Student: The target is a DUF302 domain-containing protein from Candidatus Thorarchaeota.

Target sequence: MSFEDTVKRVEALSEEEGFTVLLIRAMHGMFKKKLGIDDYPKRTLILACSADLAKKAMDVSADMSLLMPCSFVVSEEDGKVIVSHSSIMKMGVELGFAPEGPMKPVIEETGERVHKVWDRL

Starting binder: DSGFKEAAAFLAVIAFDDDDDDDSERGRELMRLANELIRYLQDKESSKSKSEKIKKTLRKIRSFAKNEEQYDEISEGITFILSLAFRIPN

Predicted complex (target, then binder):
């Protein structure tokens, strides 16, 4: 599956799993436009938010808003198209913004939705 | 990671009003803050002091926005930095 088709697929699946896609940004394109860098490998951020999960996270710790939103990342690496997820829910615990116990259900629900996207790629 | 340098440079460019001069005081300060954030994120040590420094740095970076467009671009830059530091591939 091509890079461009993968981006479209991830966007569609994210919306089916209850994320709102806020923005799709080709960072390699932004670096070319703003910095004149022509050879940055393809890397697109799909900024995806779930309002209910975001609220649950902020109810645990208001400082979680500093990390929002989560993103899927589609990148070309070593001739392969890779889909990854940048989980601000796990980030917040690892960085000490929020306590692990109360965040555990939020992390688990976010992970379930992300895995459903991954399983259908 | 080469992506971190590009992200810091991208944030620095956001600080200019309508000028391509990367040596502006605002651009330099935003680049310094971005590099500071990256340094904290690459340090695997965990502490309340580090956590508070990261929060303060994020608030300072976000405070550079003069309008909604700059706010969005700063948020994209922060999200990109975080995506490089905290990534879970399928």
């Amino acid at each position: 599956m091509s890079f461009e088709d993968t981006v479209k697929r991830v966007e569609a699946l994210s919306e089916e799993e209850g994320f709102t896609v806020l923005l799709i940004r080709a960072m390699h394109g932004m670096f070319k436009k703003k910095l004149g860098i022509d050879d940055y490998p393809k890397r697109t951020l799909i900024l995806a938010c779930s309002a209910d999960l975001a609220k649950k996270a902020m109810d645990v710790s208001a400082d979680m808003s500093l990390l929002m939103p989560c993103s899927f990342v589609v990148s070309e690496e070593d001739g392969k198209v890779i889909v990854s997820h940048s989980s601000i829910m796990k980030m917040g615990v690892e960085l000490g913004f929020a306590p692990e116990g109360p965040m555990k259900p939020v992390i688990e629900e976010t992970g379930e939705r992300v895995h459903k996207v991954w399983d259908r790629l | 990671d080469s992506g971190f340098k590009e992200a810091a440079a991208f944030l620095a460019v956001i600080a200019f009003d309508d000028d391509d001069d990367d040596d502006s005081e605002r651009g330099r300060e935003l680049m310094r803050l971005a590099n500071e954030l990256i340094r904290y994120l690459q340090d695997k040590e965990s502490s309340k002091s580090k956590s508070e420094k990261i929060k303060k740095t994020l608030r300072k970076i976000r405070s550079f926005a003069k309008n909604e467009e700059q706010y969005d671009e700063i948020s994209e830059g922060i999200t990109f930095i975080l995506s490089l530091a905290f990534r879970i591939p399928n």

Tutor: Every structure here, and every verdict on whether a change helps, harms or leaves binding alone, is computed rather than measured.

Student: What happens with S51D, R62F and E73S?

Tutor: Predicted affinity decreases. In binder helix 3, Ser51 and Arg62 hydrogen-bond to the target backbone, at Leu95/Gly96 and Leu66 respectively; their replacements only touch that region. Ser73, in helix 4, gives up a salt bridge to target Lys34. Any of these losses could contribute.

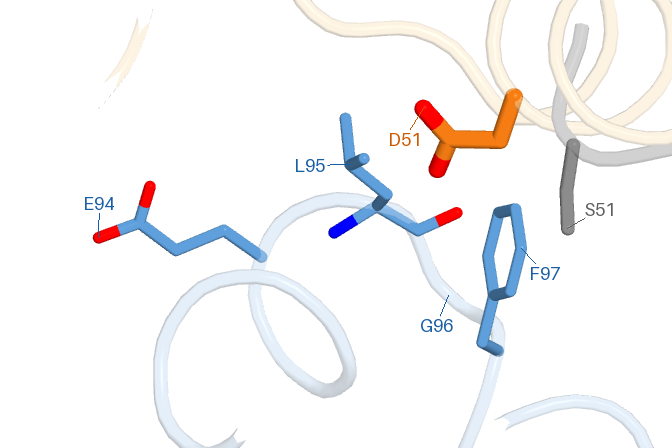
S51D near target Leu95 and Gly96, with the old side chain gray, the new one orange and target residues blue. In every panel, a dashed line is a polar contact in that particular model; some don't hold up in repeat predictions, and the text doesn't count them.

Student: And E6I, A9K, I88F and N90W?

Tutor: Predicted binding is essentially unchanged, so the baseline stays. In helix 1, Ile6 adds target Ile37 and Lys9 still meets target Leu35. In the binder's tail, Phe88 and Trp90 spread over more surface but lose backbone hydrogen bonds to target His85 and Val83. Gains and losses may cancel.

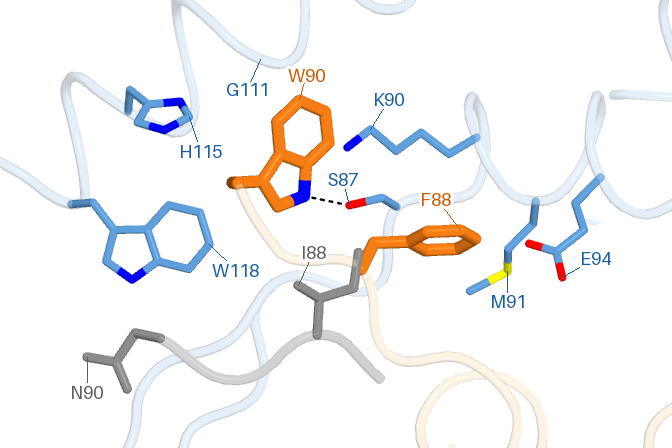
N90W and I88F near target Lys90 and Trp118, with the old binder overlaid on the new pose.

Student: How about K55E, L58I and E76K?

Tutor: This candidate scores far below the baseline, and no reliable pose emerges. Binder Lys55 and Glu76 normally pair with target Asp63 and Arg25, so reversing their charges plausibly creates repulsion. Replacing Leu58 might also disturb helix 3's fit against target Leu66 and Phe97.

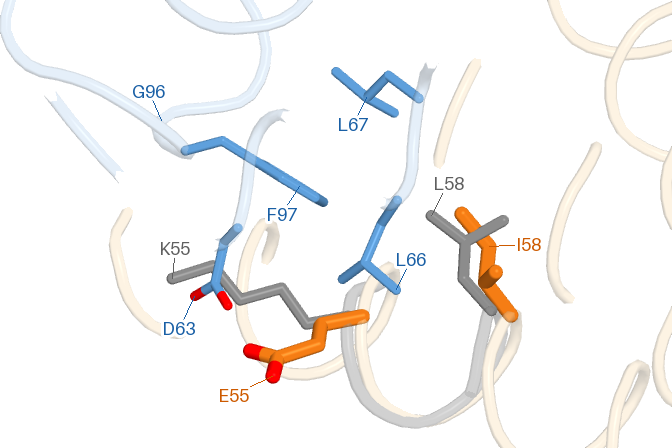
K55E and L58I near target Asp63, Leu66 and Phe97.

Student: What do F86I and N90Q do?

Tutor: They are predicted to impair binding. In helix 4, Phe86 covers target Met91, Glu94 and Leu95, whereas the smaller isoleucine reaches only Met91. Binder Gln90 preserves asparagine's contacts, but nearby Ile88 loses its backbone bond to target His85, suggesting a looser tail.

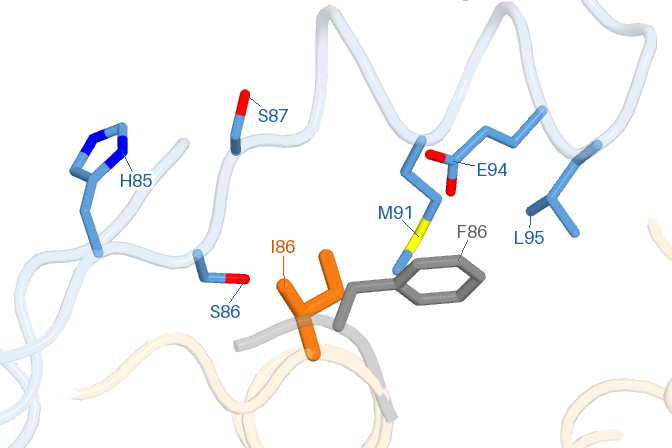
F86I near target Met91, Glu94 and Leu95.

Student: And L58Y, L82F, I88L and N90Y?

Tutor: Predicted affinity falls. Binder Tyr58 hydrogen-bonds to target Leu66's backbone, but binder Arg62 stops doing so, and leucine's contact with target Phe97 disappears. Phe82 in helix 4 finds no new partners, and the tail keeps its backbone bonds. Extra bulk may unsettle helix 3.

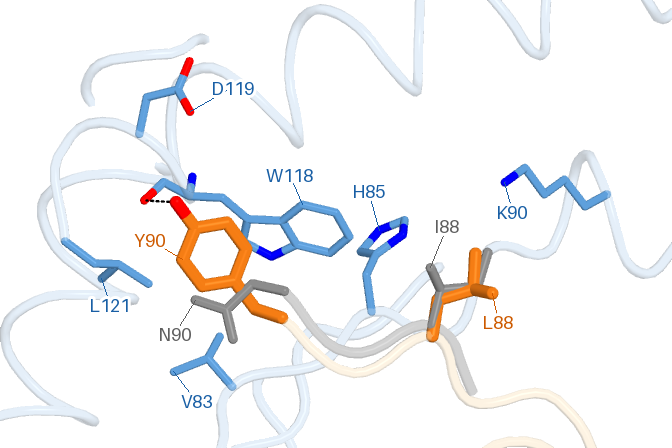
N90Y and I88L near target Val83, His85 and Trp118.

Student: What about G3D with E6I?

Tutor: The pair is predicted to improve binding and becomes the baseline. In helix 1, Gly3 hardly reaches target Tyr40, while aspartate hydrogen-bonds to it. Ile6 keeps target Phe31 and Tyr40 and adds Ile37; that oily patch probably suits isoleucine better than charged glutamate. Neither change is tested alone.

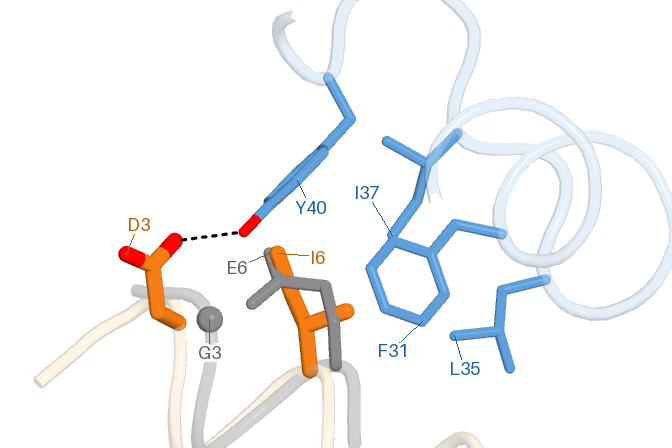
E6I and G3D near target Phe31, Ile37 and Tyr40.

Student: How do F10W and F80L fare?

Tutor: They score below the baseline. Trp10, in helix 1, loses phenylalanine's contact with target Lys34, and binder Glu73's salt bridge there also breaks. Leu80, in helix 4, gains target Leu45 but leaves Tyr40 and Arg43. A phenyl-sized ring may fit both sites better.

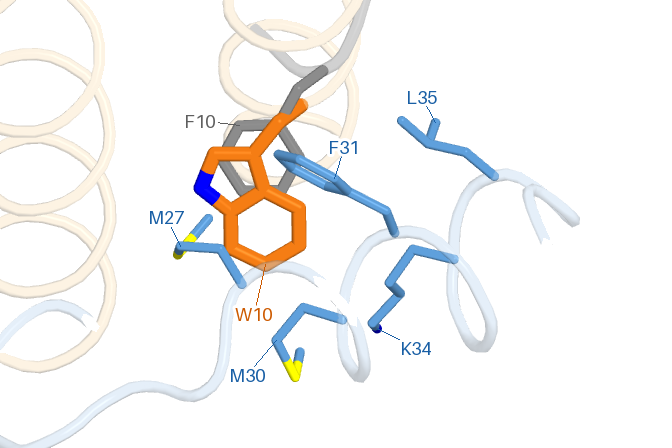
F10W near target Met27, Met30, Phe31 and Lys34.

Student: And E73M with L82Y?

Tutor: Predicted affinity holds level, and neither is kept. Binder Met73 trades the salt bridge with target Lys34 for simple contact. Binder Tyr82 retains leucine's partners, target Leu67 and Met91, and adds a hydrogen bond to Leu66's backbone, perhaps compensating.

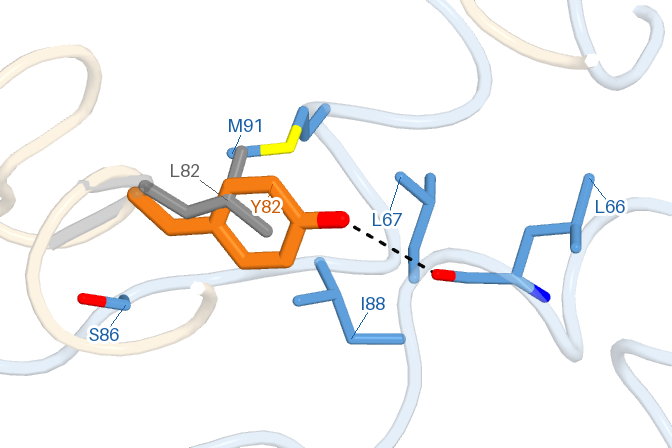
L82Y near target Leu66, Leu67 and Met91.

Student: What follows from F10Y, T79S, F80Y and F86Y?

Tutor: Predicted affinity increases, and all four enter the baseline. Binder Tyr80 keeps its ring against target Met27 and Phe31 while hydrogen-bonding to Tyr40 and Arg43; binder Asp3 now pairs with Arg43 too. That network is a plausible cause, though not isolated. Binder Tyr10 keeps its previous partners, Ser79 recedes from target Leu45 and Leu47, and Tyr86 retains only target Met91.

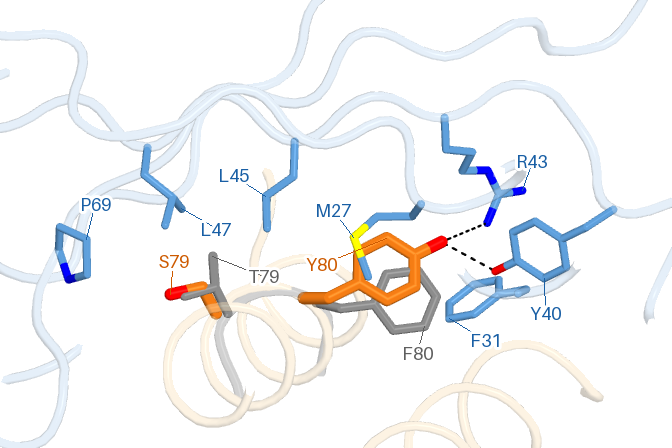
F80Y and T79S near target Tyr40, Arg43, Leu45 and Leu47.

Student: How about K55E, S79R, Y86D and N90F?

Tutor: They are predicted to impair binding severely. Binder Glu55 puts a negative charge beside target Asp63, replacing a salt bridge. Asp86 brings charge against target Met91, and Phe90 loses the bonding to target Val83. Arg79 gains hydrogen bonds to the target backbone from Leu67 to Pro69, apparently without making up the difference.

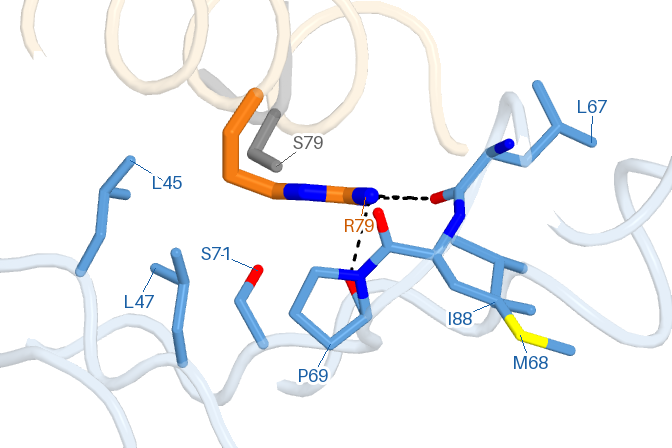
S79R near target Leu67, Met68 and Pro69.

Student: And V13A, S51N, R62I and Y80F?

Tutor: Predicted affinity drops sharply. Without its hydroxyl, binder Phe80 cannot hydrogen-bond to target Tyr40 and Arg43, and binder Asp3's salt bridge goes too. Asn51 bonds to target Leu95 but no longer Gly96, and Ile62 loses arginine's bonds to the target backbone. Ala13, in helix 1, still touches target Lys34. The damage may be cumulative.

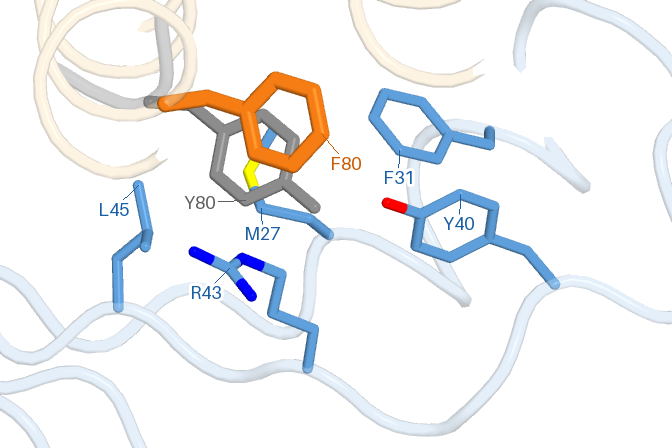
Y80F near target Phe31, Tyr40 and Arg43.

Student: What do Y10K and R59M do?

Tutor: This candidate scores below the baseline. Binder Lys10 keeps target Met30 and Phe31 but misses Met27 and Lys34, probably covering this largely hydrophobic surface less well than a ring. Met59, in helix 3, still touches target Leu66 but cannot replace arginine's salt bridge to Asp63.

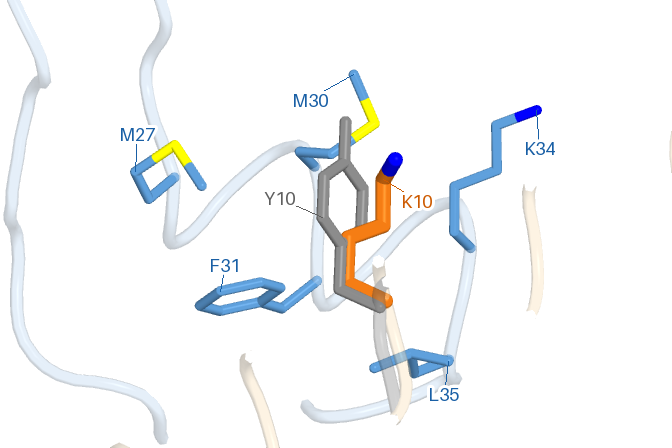
Y10K near target Met27, Met30, Phe31 and Lys34.

Student: And D3R, R62L, E76Q and Y86K?

Tutor: Predicted affinity decreases steeply. Binder Arg3 faces target Arg43 with like charge, and neutral Gln76, in helix 4, forfeits the salt bridge to target Arg25. Leu62 only grazes target Leu66. Lys86 gains a salt bridge to target Glu94, but losing both acidic partners of the target's arginines may outweigh it.

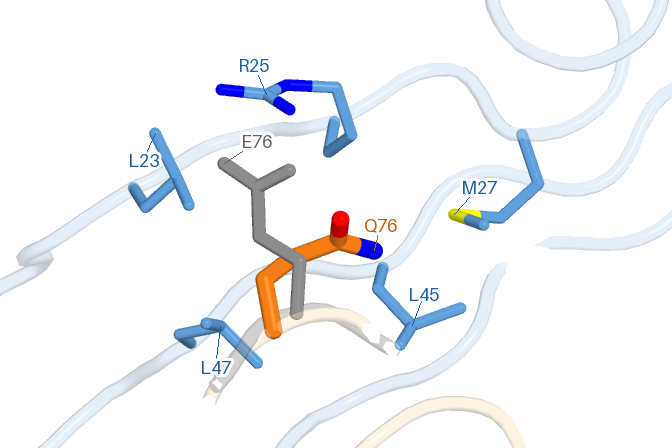
E76Q near target Leu23, Arg25 and Leu47.

Student: How does L82Y do alongside Y86W?

Tutor: Together they are predicted to impair binding. Binder Tyr82 again hydrogen-bonds to target Leu66's backbone, and Trp86 adds target Glu94 to Met91. These added contacts leave the decline unexplained.

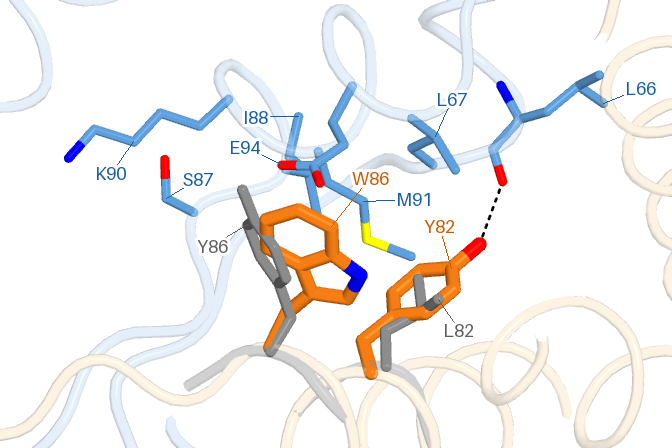
Y86W and L82Y near target Leu66, Met91 and Glu94.

Student: What about L41I with Y80F?

Tutor: Predicted affinity goes down. In helix 2, Leu41 rests against target Leu95, which isoleucine fails to reach consistently. Binder Phe80 again loses the hydrogen bonds to target Tyr40 and Arg43, and binder Asp3 its salt bridge. The repetition suggests the hydroxyl supports that network, although Y80F never appears alone.

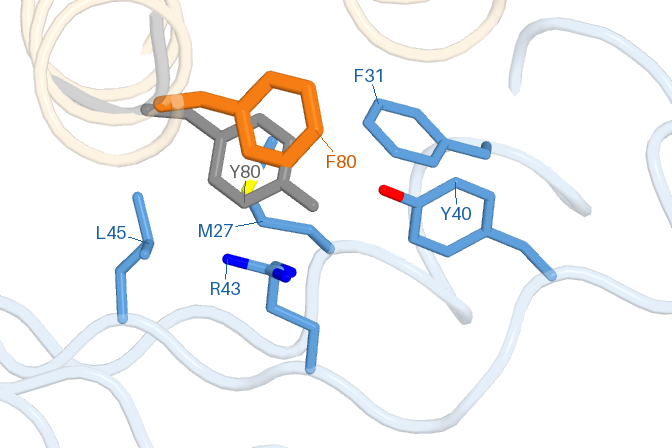
Y80F near target Met27, Tyr40 and Arg43.

Student: And A9E, R62Y and S83A?

Tutor: This candidate scores above the baseline and replaces it. Binder Glu9 touches target Leu35 as alanine does, and Ala83 in helix 4, like serine, only skims the target's strands. Tyr62 actually gives up backbone hydrogen bonds to target Leu66 and Met68, so those seem dispensable. Binder Tyr80 gains target Leu45, but the contacts offer no clear explanation.

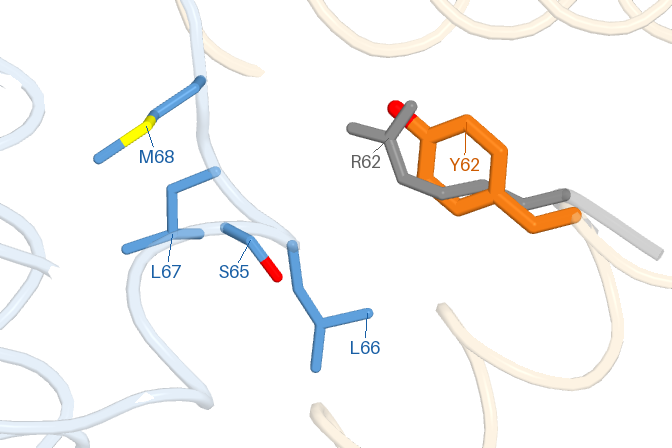
R62Y near target Leu66 and Met68.

Student: What happens with L82E, R87K and I88Q?

Tutor: They are predicted to impair binding. Binder Glu82 places a charge against hydrophobic target Leu67 and Met91, which is probably costly. In the tail, Lys87 loses arginine's salt bridge to target Glu77 and its bond to Ser86. Gln88 keeps the backbone pairing with target His85 and adds a hydrogen bond to Lys90.

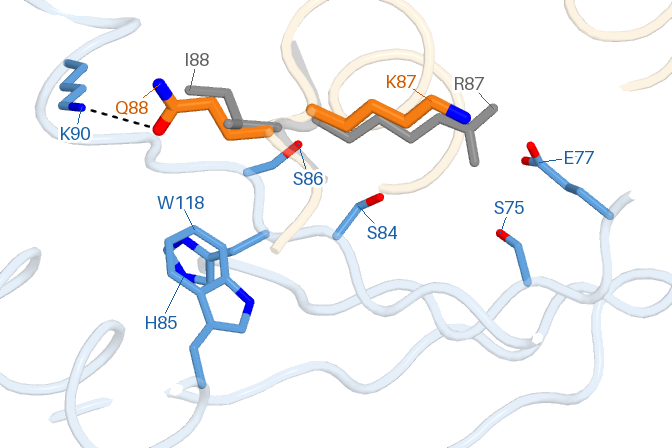
R87K and I88Q near target Glu77, His85 and Lys90.

Student: Which design comes out best overall?

Tutor: The one carrying G3D, E6I, A9E, F10Y, R62Y, T79S, F80Y, S83A and F86Y. It scores far above the start, with a confidently modelled interface.

Final binder: DSDFKIAAEYLAVIAFDDDDDDDSERGRELMRLANELIRYLQDKESSKSKSEKIKKTLRKIYSFAKNEEQYDEISEGISYILALAYRIPN

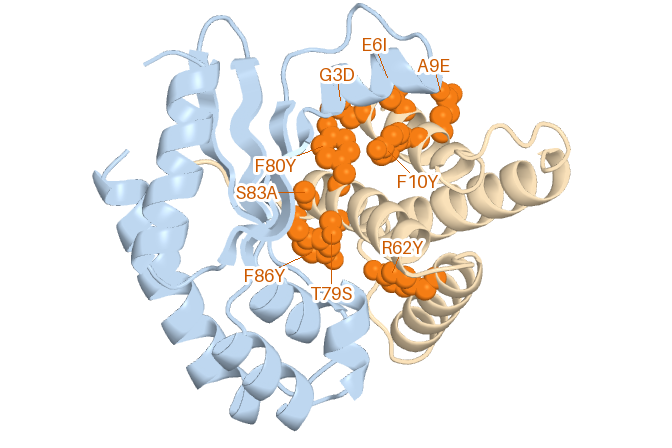
The final complex, with the target pale blue, the binder pale orange and side chains that differ from the start as orange spheres.

Student: So what does this target want from a binder?

Tutor: With the caveat that changes always come in groups, the predictions favor hydrophobic coverage bordered by matched charges. Binder Ile6, Tyr10 and Tyr80 cover the patch around target Phe31, with Tyr80's hydroxyl and Asp3 engaging target Tyr40 and Arg43. Binder Leu41, Ile54, Leu58, Leu82 and a phenylalanine or tyrosine at 86 cover target Leu66, Leu67, Met91, Leu95 and Phe97.

They also favor positive binder residues at 55 and 59 for target Asp63, an acid at 76 for target Arg25, and arginine at 87 for target Glu77. Binder Ser51 bonds to the target backbone, and tail positions 88 and 90 pair with the target's strand at His85 and Val83.

They disfavor reversing the charges at binder positions 3, 55 and 76, putting charge at 10, 82 or 86, and removing Tyr80's hydroxyl. Larger side chains and extra contacts do not by themselves raise predicted affinity.